A binder for this site on the DUF424 family protein of a Euryarchaeota archaeon had to meet several kinds of chemistry at once: an exposed strand edge with backbone groups to pair, nonpolar side chains to cover, and polar and charged residues scattered among them. Nothing was assayed; all structures and binding effects were computed predictions.

Target sequence: MIIRIFKRGKEIVLAACDWDLLGKTLRSGEIKLHVSKKFYGEEPGDREALVAGLRSCTTANLVGERVVRIAVDAGFIDEGGIIVIEGVPHAQLFKMI

Starting nanobody: QVQLVESGGGLVQAGGSLRLSCAASRRVLFDYPMAWFRQAPGKEREFVAKIFPFGILETYGDSVKGRFTISRDNAEYLVYLQMDSLKPEDTAVYYCAAASPGSYSTRAESFDYWGQGTQVTVSS

This is the structural model for those sequences.
């Protein structure tokens, strides 16, 4: 998995994707999803790093079967909020308190 | 008070191109999904295009797919709509709008902030 955590203003952003998606643009009808190296970075990470990032972030953008499944299993993402683009799941976490 | 300001509208011949810009009065809206809608006289407001923060996801309305491109600059201060292969049917007031964070919806009701609009007129 590729994992990047960064600050933007008041937000703590978690960007994570499956490693084989990095640099791709995925398309489904009217939808385009850019798995850009600029946003997701290039740093490898494991399940524990992803879960820690999900716990600490204020927002998350997750792309790929493995990354999204880990987030669902850890209780951060509801399956009803997942969209599928070119057979690839995308999910967002926005901690609205 | 939050304000969205559109610019770049005008008169253009069919087959031509035009680029619209949207600027927010507050930086906080740069973290929101941004969209363009349009409304022709006597018609309902129509979804045109939506872009997520950081440009990670784009969505287009069926009537403009393949002809229009939504984008944002690297500093995320401006959102653009590049309109190519323009048709007389593209004549409308174009509105910039900001959605609730994380929203995938393209329905106008899901957008909290709206600009005043810019006129685009495509002559035949």

Numbering is sequential along each chain, not by an antibody scheme. Initially, binder CDR2 and the adjoining framework paired with the backbone of target Glu30, Lys32 and His34, while CDR3 lay against target Ile83, His90, Gln92 and Phe94. Each round mutated the baseline, meaning the best binder so far.

## Round 1

With phenylalanine 30 to valine, isoleucine 56 to tryptophan and glycine 102 to serine, the binder's predicted hold was far weaker. In CDR2, Ile56 had rested against target Phe39 and Asn61. Tryptophan may have crowded them, but the variant could not be placed reliably, leaving the cause open.

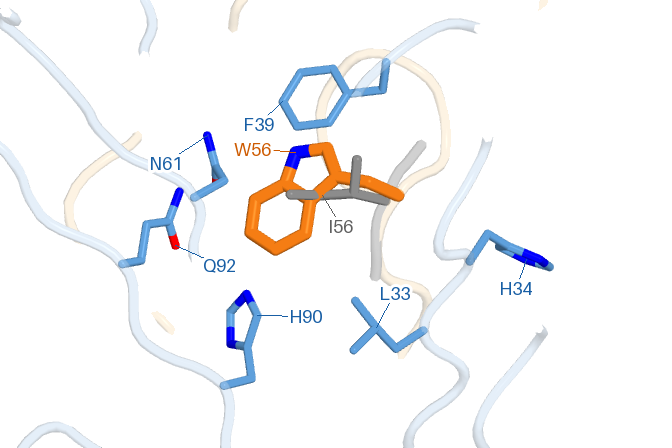
Isoleucine 56 (gray) to tryptophan (orange), with target residues including Phe39 and Asn61 in blue. Here and below, any dashes link polar atoms that lie close in one sampled model; the text follows the consensus of the predictions, so the two can differ.

## Round 2

Changing leucine 57 to methionine gave a stronger predicted binder, which became the baseline. This CDR2 side chain kept its contacts with target Ile31 and Leu33 and now reached Ile83, Ile85 and His90. The longer, flexible methionine probably fitted this largely nonpolar patch better than branched leucine. Binder Thr59 also settled against target Ile31.

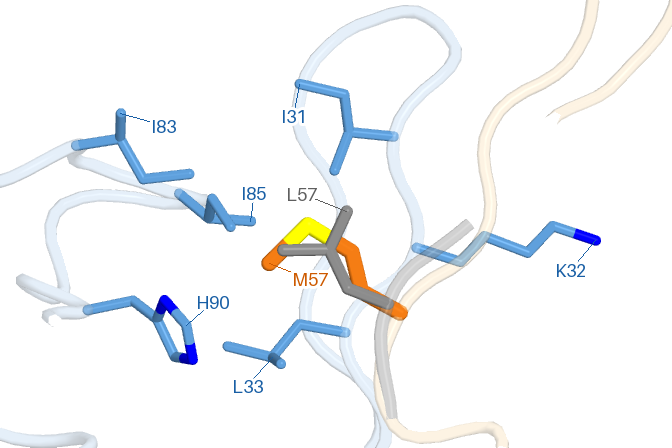
Leucine 57 to methionine, among target Ile31, Leu33, Ile83, Ile85 and His90.

## Round 3

The mutant combining isoleucine 56 to serine, proline 101 to alanine and glycine 102 to leucine was expected to bind far less avidly than the baseline. It shortened side chains that had covered target Phe39 and Phe94, and added bulk where the CDR3 backbone had bonded to target Gln92. No dependable structure emerged, and the effects could not be separated.

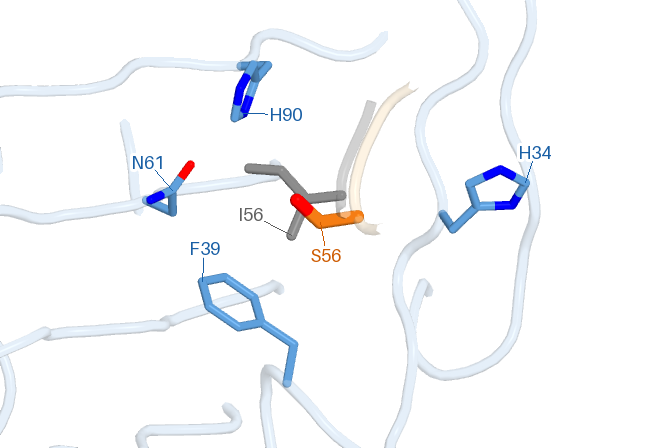
Isoleucine 56 to serine, near target His34, Phe39 and Asn61.

## Round 4

With phenylalanine 30 to proline, phenylalanine 54 to serine and tyrosine 104 to phenylalanine, the modelled hold was much weaker. Binder Phe54 had covered target Phe6, Arg8 and Phe39, and Tyr104 had hydrogen-bonded to target His90 and Gln92. Losing the former's ring or the latter's hydroxyl could have hurt, though the new binding geometry was uncertain.

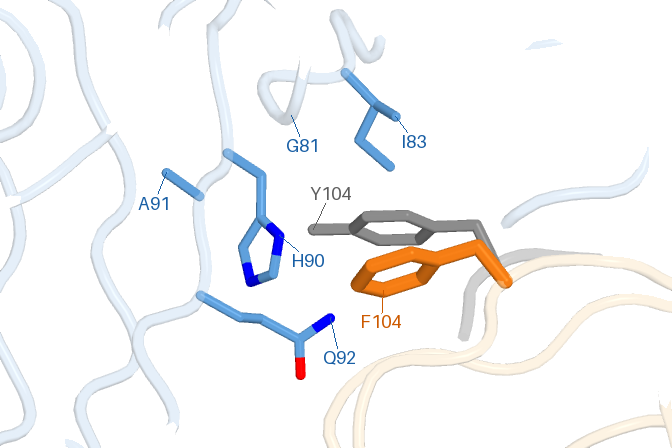
Tyrosine 104 to phenylalanine, overlaid on the earlier pose beside target Ile83, His90 and Gln92.

## Round 5

Changing glutamate 58 to isoleucine, proline 101 to leucine and tyrosine 104 to lysine left a far weaker predicted binder. Isoleucine could not reproduce glutamate's side-chain hydrogen bond to target His34, and lysine lacked the ring that had lain on target Ile83 and His90. Without a trustworthy complex, these remained only possible causes.

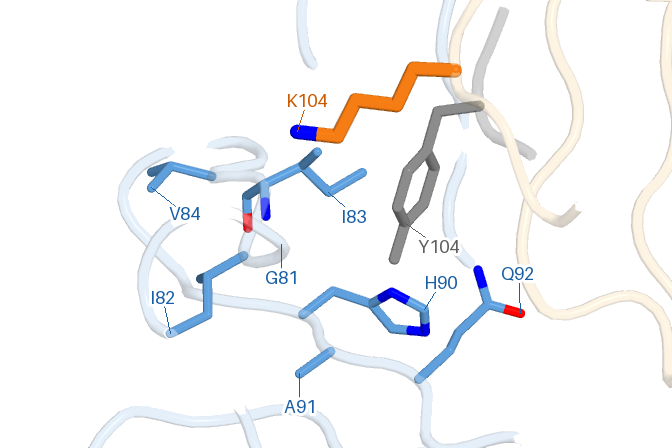
Tyrosine 104 to lysine, overlaid on the earlier pose beside target Ile83, His90 and Gln92.

## Round 6

The alanine 108 to glutamate mutant was predicted to bind about as well as the baseline and was not kept. Neither residue at this CDR3 position made lasting contact with the target, so the added charge apparently had no partner.

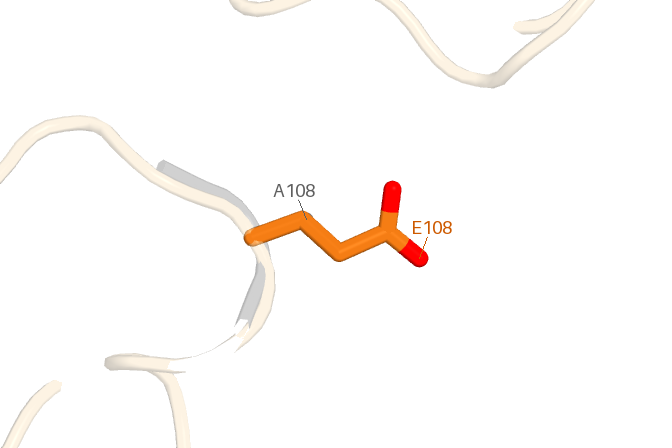
Alanine 108 to glutamate, with no target residue close enough to draw.

## Round 7

With phenylalanine 52 to tryptophan, glycine 55 to phenylalanine and isoleucine 56 to threonine, all in CDR2, the computed hold was far weaker. Phe55 found new packing, including target Phe39 and Asn61, but Thr56 gave up those same partners and Trp52 only grazed target Gln92. Binder Phe54 lost target Phe6, and Met57 lost target Ile85 and His90. The added bulk may have displaced its neighbours.

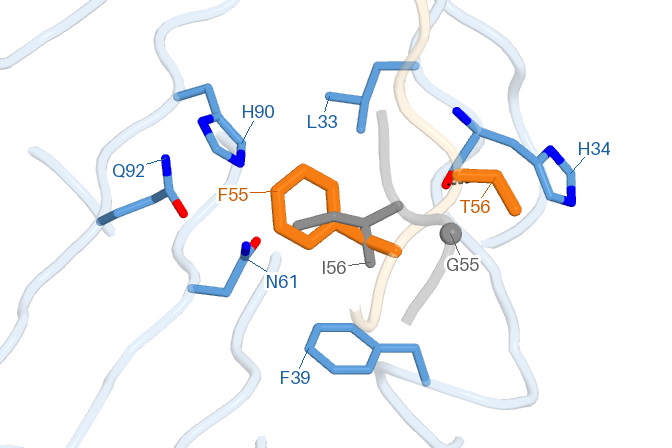
Isoleucine 56 to threonine and glycine 55 to phenylalanine, near target His34, Phe39 and Asn61.

## Round 8

Changing phenylalanine 30 to tyrosine, threonine 59 to isoleucine and proline 101 to phenylalanine produced a stronger predicted binder, and all three were carried forward. Tyr30 still only brushed target Arg8, Ile59 offered target Ile31 a more nonpolar partner, and framework Tyr60 gained packing against target Lys32. Yet position 101 left target Phe94, and Gly102 lost its bond to target Gln92. The contacts did not clearly explain the gain.

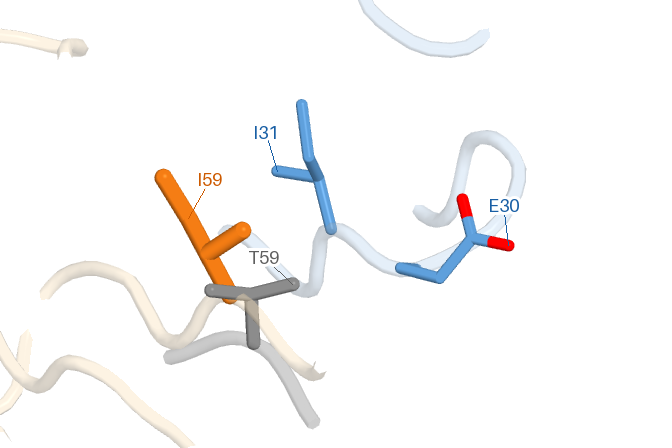
Threonine 59 to isoleucine, beside target Glu30 and Ile31.

## Round 9

The tyrosine 104 to aspartate mutant was expected to bind far less avidly. The CDR3 tyrosine had lain against target Ile83, His90 and Gln92 and hydrogen-bonded to His90, whereas aspartate scarcely reached Ile83. A short carboxylate, costly to strip of water, seemed a poor substitute for the ring.

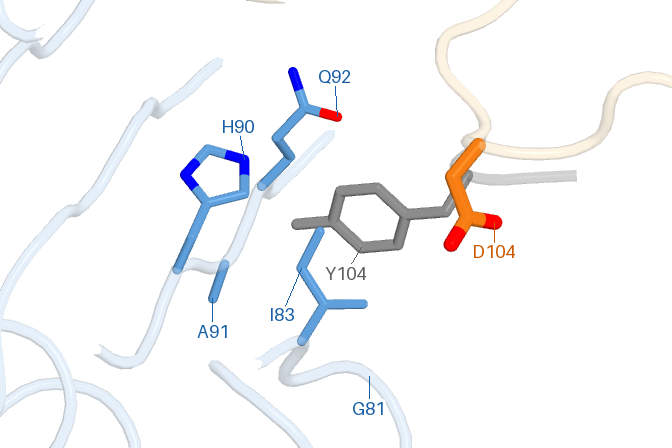
Tyrosine 104 to aspartate, near target Ile83, His90 and Gln92.

## Round 10

In the tyrosine 104 to histidine variant, the predicted hold was weaker. Histidine retained target Ile83 and His90 and bonded to the backbone of target Gly81, but lost Gln92 and the His90 backbone bond. The smaller ring appeared to do part of tyrosine's job, consistent with a milder penalty than aspartate's.

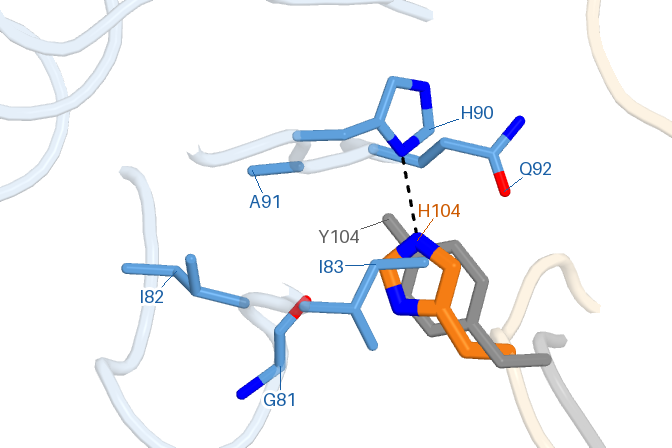
Tyrosine 104 to histidine, near target Gly81, Ile83 and His90.

## Round 11

Changing leucine 29 to serine, phenylalanine 52 to histidine and isoleucine 56 to valine left a much weaker binder in the model. His52 largely withdrew from target Gln92, while Val56 kept target His34 and Phe39 but lost Asn61. Position 29 in CDR1 had no persistent contact before or after, so any effect there was probably indirect.

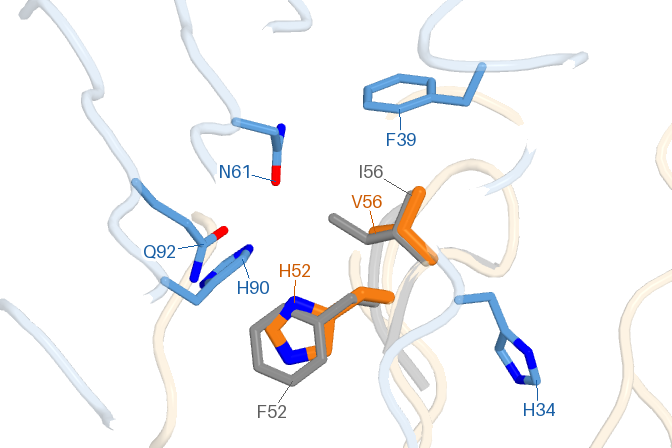
Isoleucine 56 to valine and phenylalanine 52 to histidine, near target Phe39, Asn61 and Gln92.

## Round 12

The isoleucine 56 to phenylalanine mutant was predicted to bind less avidly. Its backbone bond to target His34 and packing against Phe39 and Asn61 all persisted, so the contacts offered no explanation. A rigid ring may simply have fitted less comfortably than a compact aliphatic group.

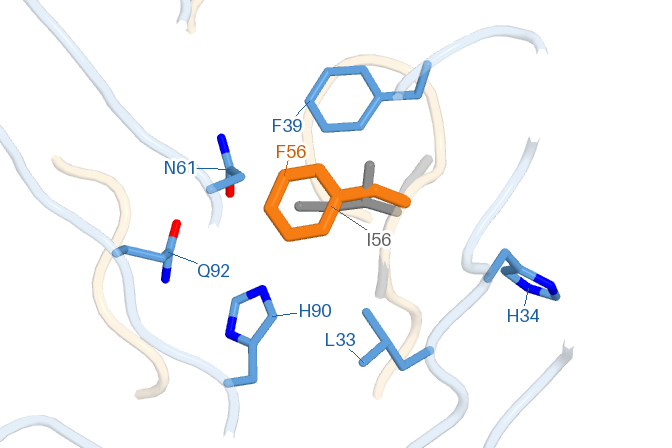
Isoleucine 56 to phenylalanine, beside target His34, Phe39 and Asn61.

## Round 13

With phenylalanine 52 to histidine, isoleucine 56 to valine and isoleucine 59 to threonine, the modelled hold was weaker. Packing against target Gln92, Asn61 and Ile31, respectively, faded, and binder Phe54 lost target Phe6. Reduced nonpolar coverage across CDR2 was a plausible shared cause.

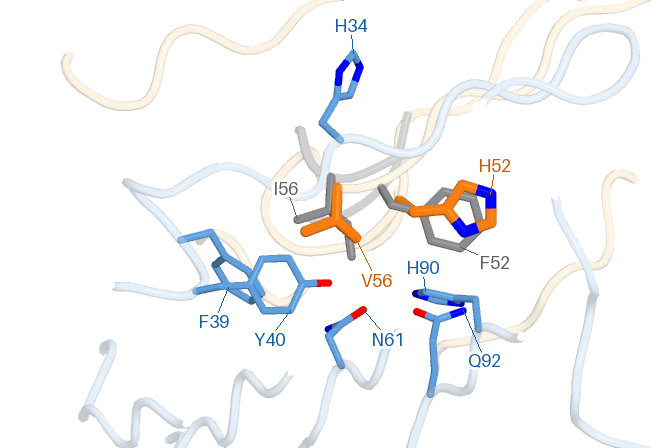
Isoleucine 56 to valine and phenylalanine 52 to histidine, with target His34, Phe39, Asn61 and Gln92.

## Round 14

Changing phenylalanine 54 to threonine gave a far weaker predicted binder. The ring had spanned target Phe6, Arg8 and Phe39; threonine reached only Phe39. New packing by binder Ile56 against target Leu33 and Tyr40 did not compensate, suggesting that this patch needed a broad aromatic face.

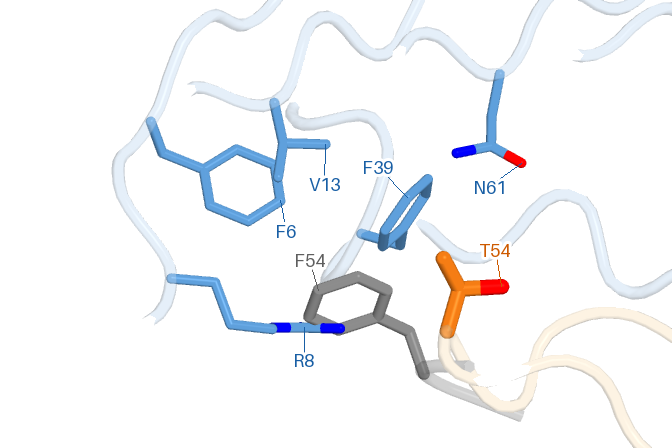
Phenylalanine 54 to threonine, among target Phe6, Arg8 and Phe39.

## Round 15

The mutant combining tyrosine 30 to serine, phenylalanine 54 to valine and serine 103 to glycine was expected to bind far less avidly. Val54 retained target Arg8 and Phe39 but, like threonine, missed Phe6. Ser30 had no stable contact and Gly103 only faint ones. The missing ring at 54 was a likely contributor, though not isolated here.

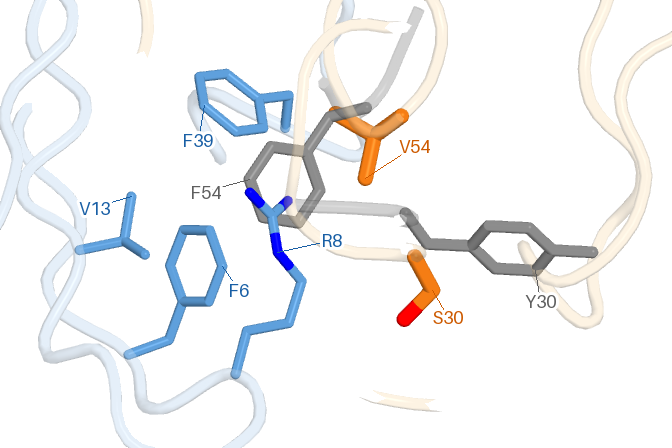
Phenylalanine 54 to valine and tyrosine 30 to serine, near target Phe6, Arg8 and Phe39.

## Round 16

With tyrosine 30 to leucine, isoleucine 56 to valine and tyrosine 104 to proline, the computed hold was much weaker. Leu30 lay clear of the target and Val56 lost target Asn61. Pro104 kept none of tyrosine's packing or hydrogen bonds, which the earlier single mutations there suggested was costly.

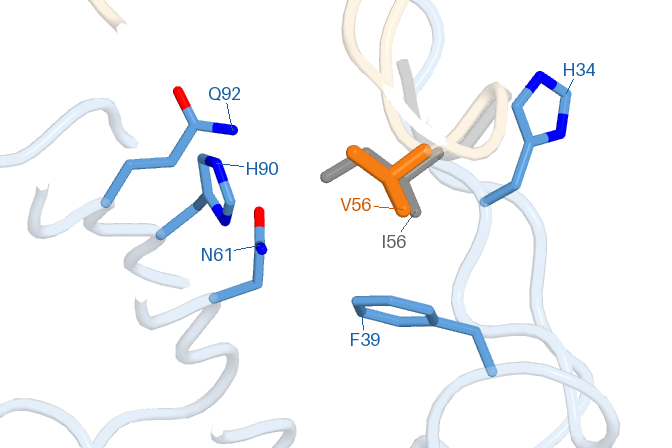
Isoleucine 56 to valine, near target His34, Phe39 and Asn61.

## Round 17

Changing phenylalanine 52 to isoleucine, isoleucine 59 to valine and glycine 102 to asparagine left a far weaker predicted binder. Val59 still met target Ile31 and Asn102 leaned on target Phe94, but Ile52 only skimmed target Asn61 and Gln92. Loosened Gln92 packing had accompanied every replacement of Phe52 and may have mattered, although none was tested alone.

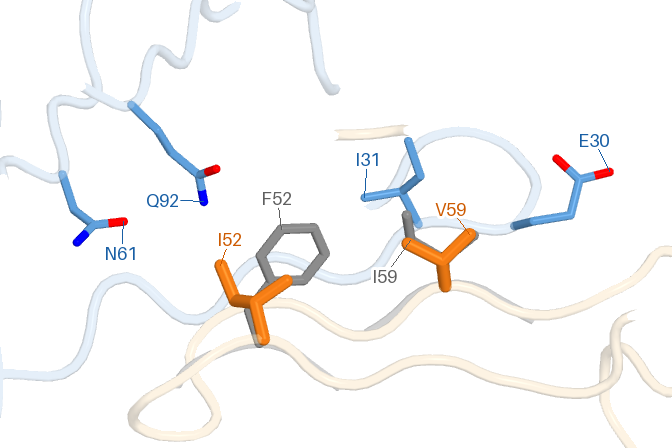
Isoleucine 59 to valine and phenylalanine 52 to isoleucine, near target Ile31, Asn61 and Gln92.

## Round 18

The mutant combining aspartate 31 to serine, isoleucine 56 to valine and phenylalanine 101 to arginine was predicted to bind more avidly and became the baseline. CDR1 gave up Asp31's salt bridge to target Arg8. In CDR3, where Phe101 had been disengaged, Arg101 formed a salt bridge with target Glu11 and lay against Phe94, plausibly using both its charge and its long chain. Val56 kept target His34 and Phe39. No single mutation could be credited, but valine at 56 was evidently compatible with a gain.

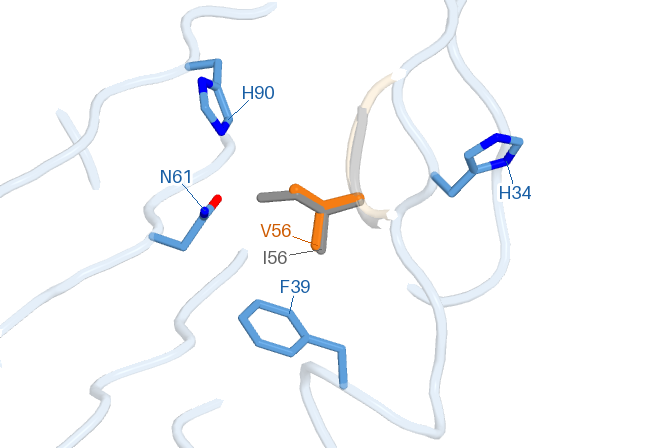
Isoleucine 56 to valine, with target His34, Phe39, Asn61 and His90.

## Round 19

In the glycine 102 to lysine variant, the predicted hold was essentially unchanged, so glycine stayed. Lysine traded a backbone bond to target Gln92 for packing against Gln92 and Phe94 and a hydrogen bond to the target's Thr59. Gains and losses apparently cancelled.

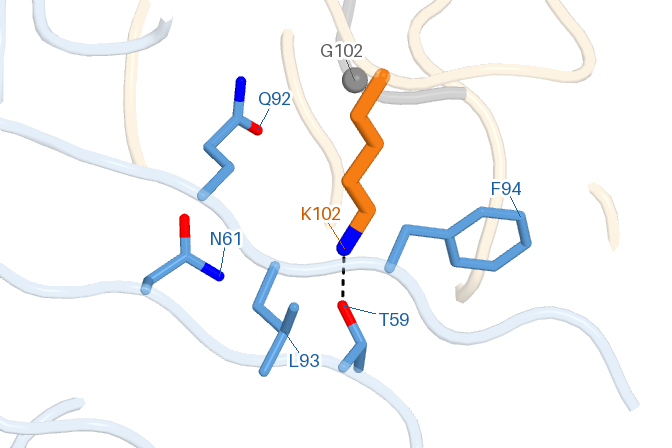
Glycine 102 to lysine, near target Thr59, Gln92 and Phe94.

## The resulting design

The best design came from round 18: QVQLVESGGGLVQAGGSLRLSCAASRRVLYSYPMAWFRQAPGKEREFVAKIFPFGVMEIYGDSVKGRFTISRDNAEYLVYLQMDSLKPEDTAVYYCAAASRGSYSTRAESFDYWGQGTQVTVSS

It carried Tyr30, Ser31, Val56, Met57, Ile59 and Arg101. Its predicted binding was far better than the starting nanobody's, with moderate confidence in the interface.

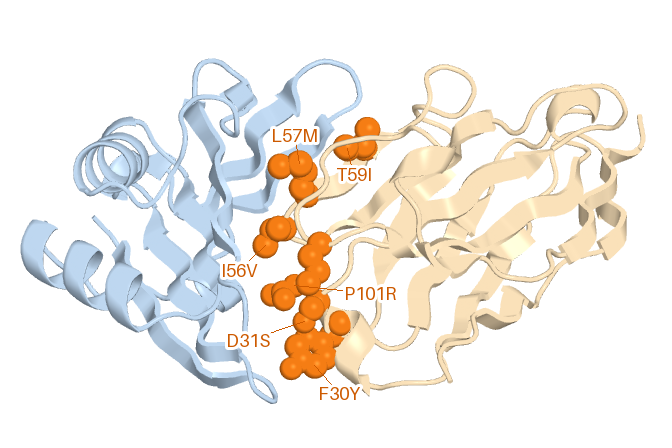
The final complex, with the target pale blue, the binder pale orange and mutated side chains as orange spheres.

## What the target wanted

The predictions favored backbone pairing of binder positions 56, 58 and 60 with target His34, Lys32 and Glu30, supported by well-fitted side chains. Single mutations argued for Phe54 over target Phe6, Arg8 and Phe39, flexible Met57 reaching from target Ile31 to Ile83, and Tyr104 both packing and hydrogen-bonding at target His90 and Gln92. Combined mutations gave less direct support for valine at 56, nonpolar Ile59, retained Phe52 and a positive residue at 101 facing target Glu11.

The predictions disfavored shrinking or removing the rings at 54 and 104 and placing an aromatic at 56. Lysine at 102 and glutamate at 108 were tolerated without benefit.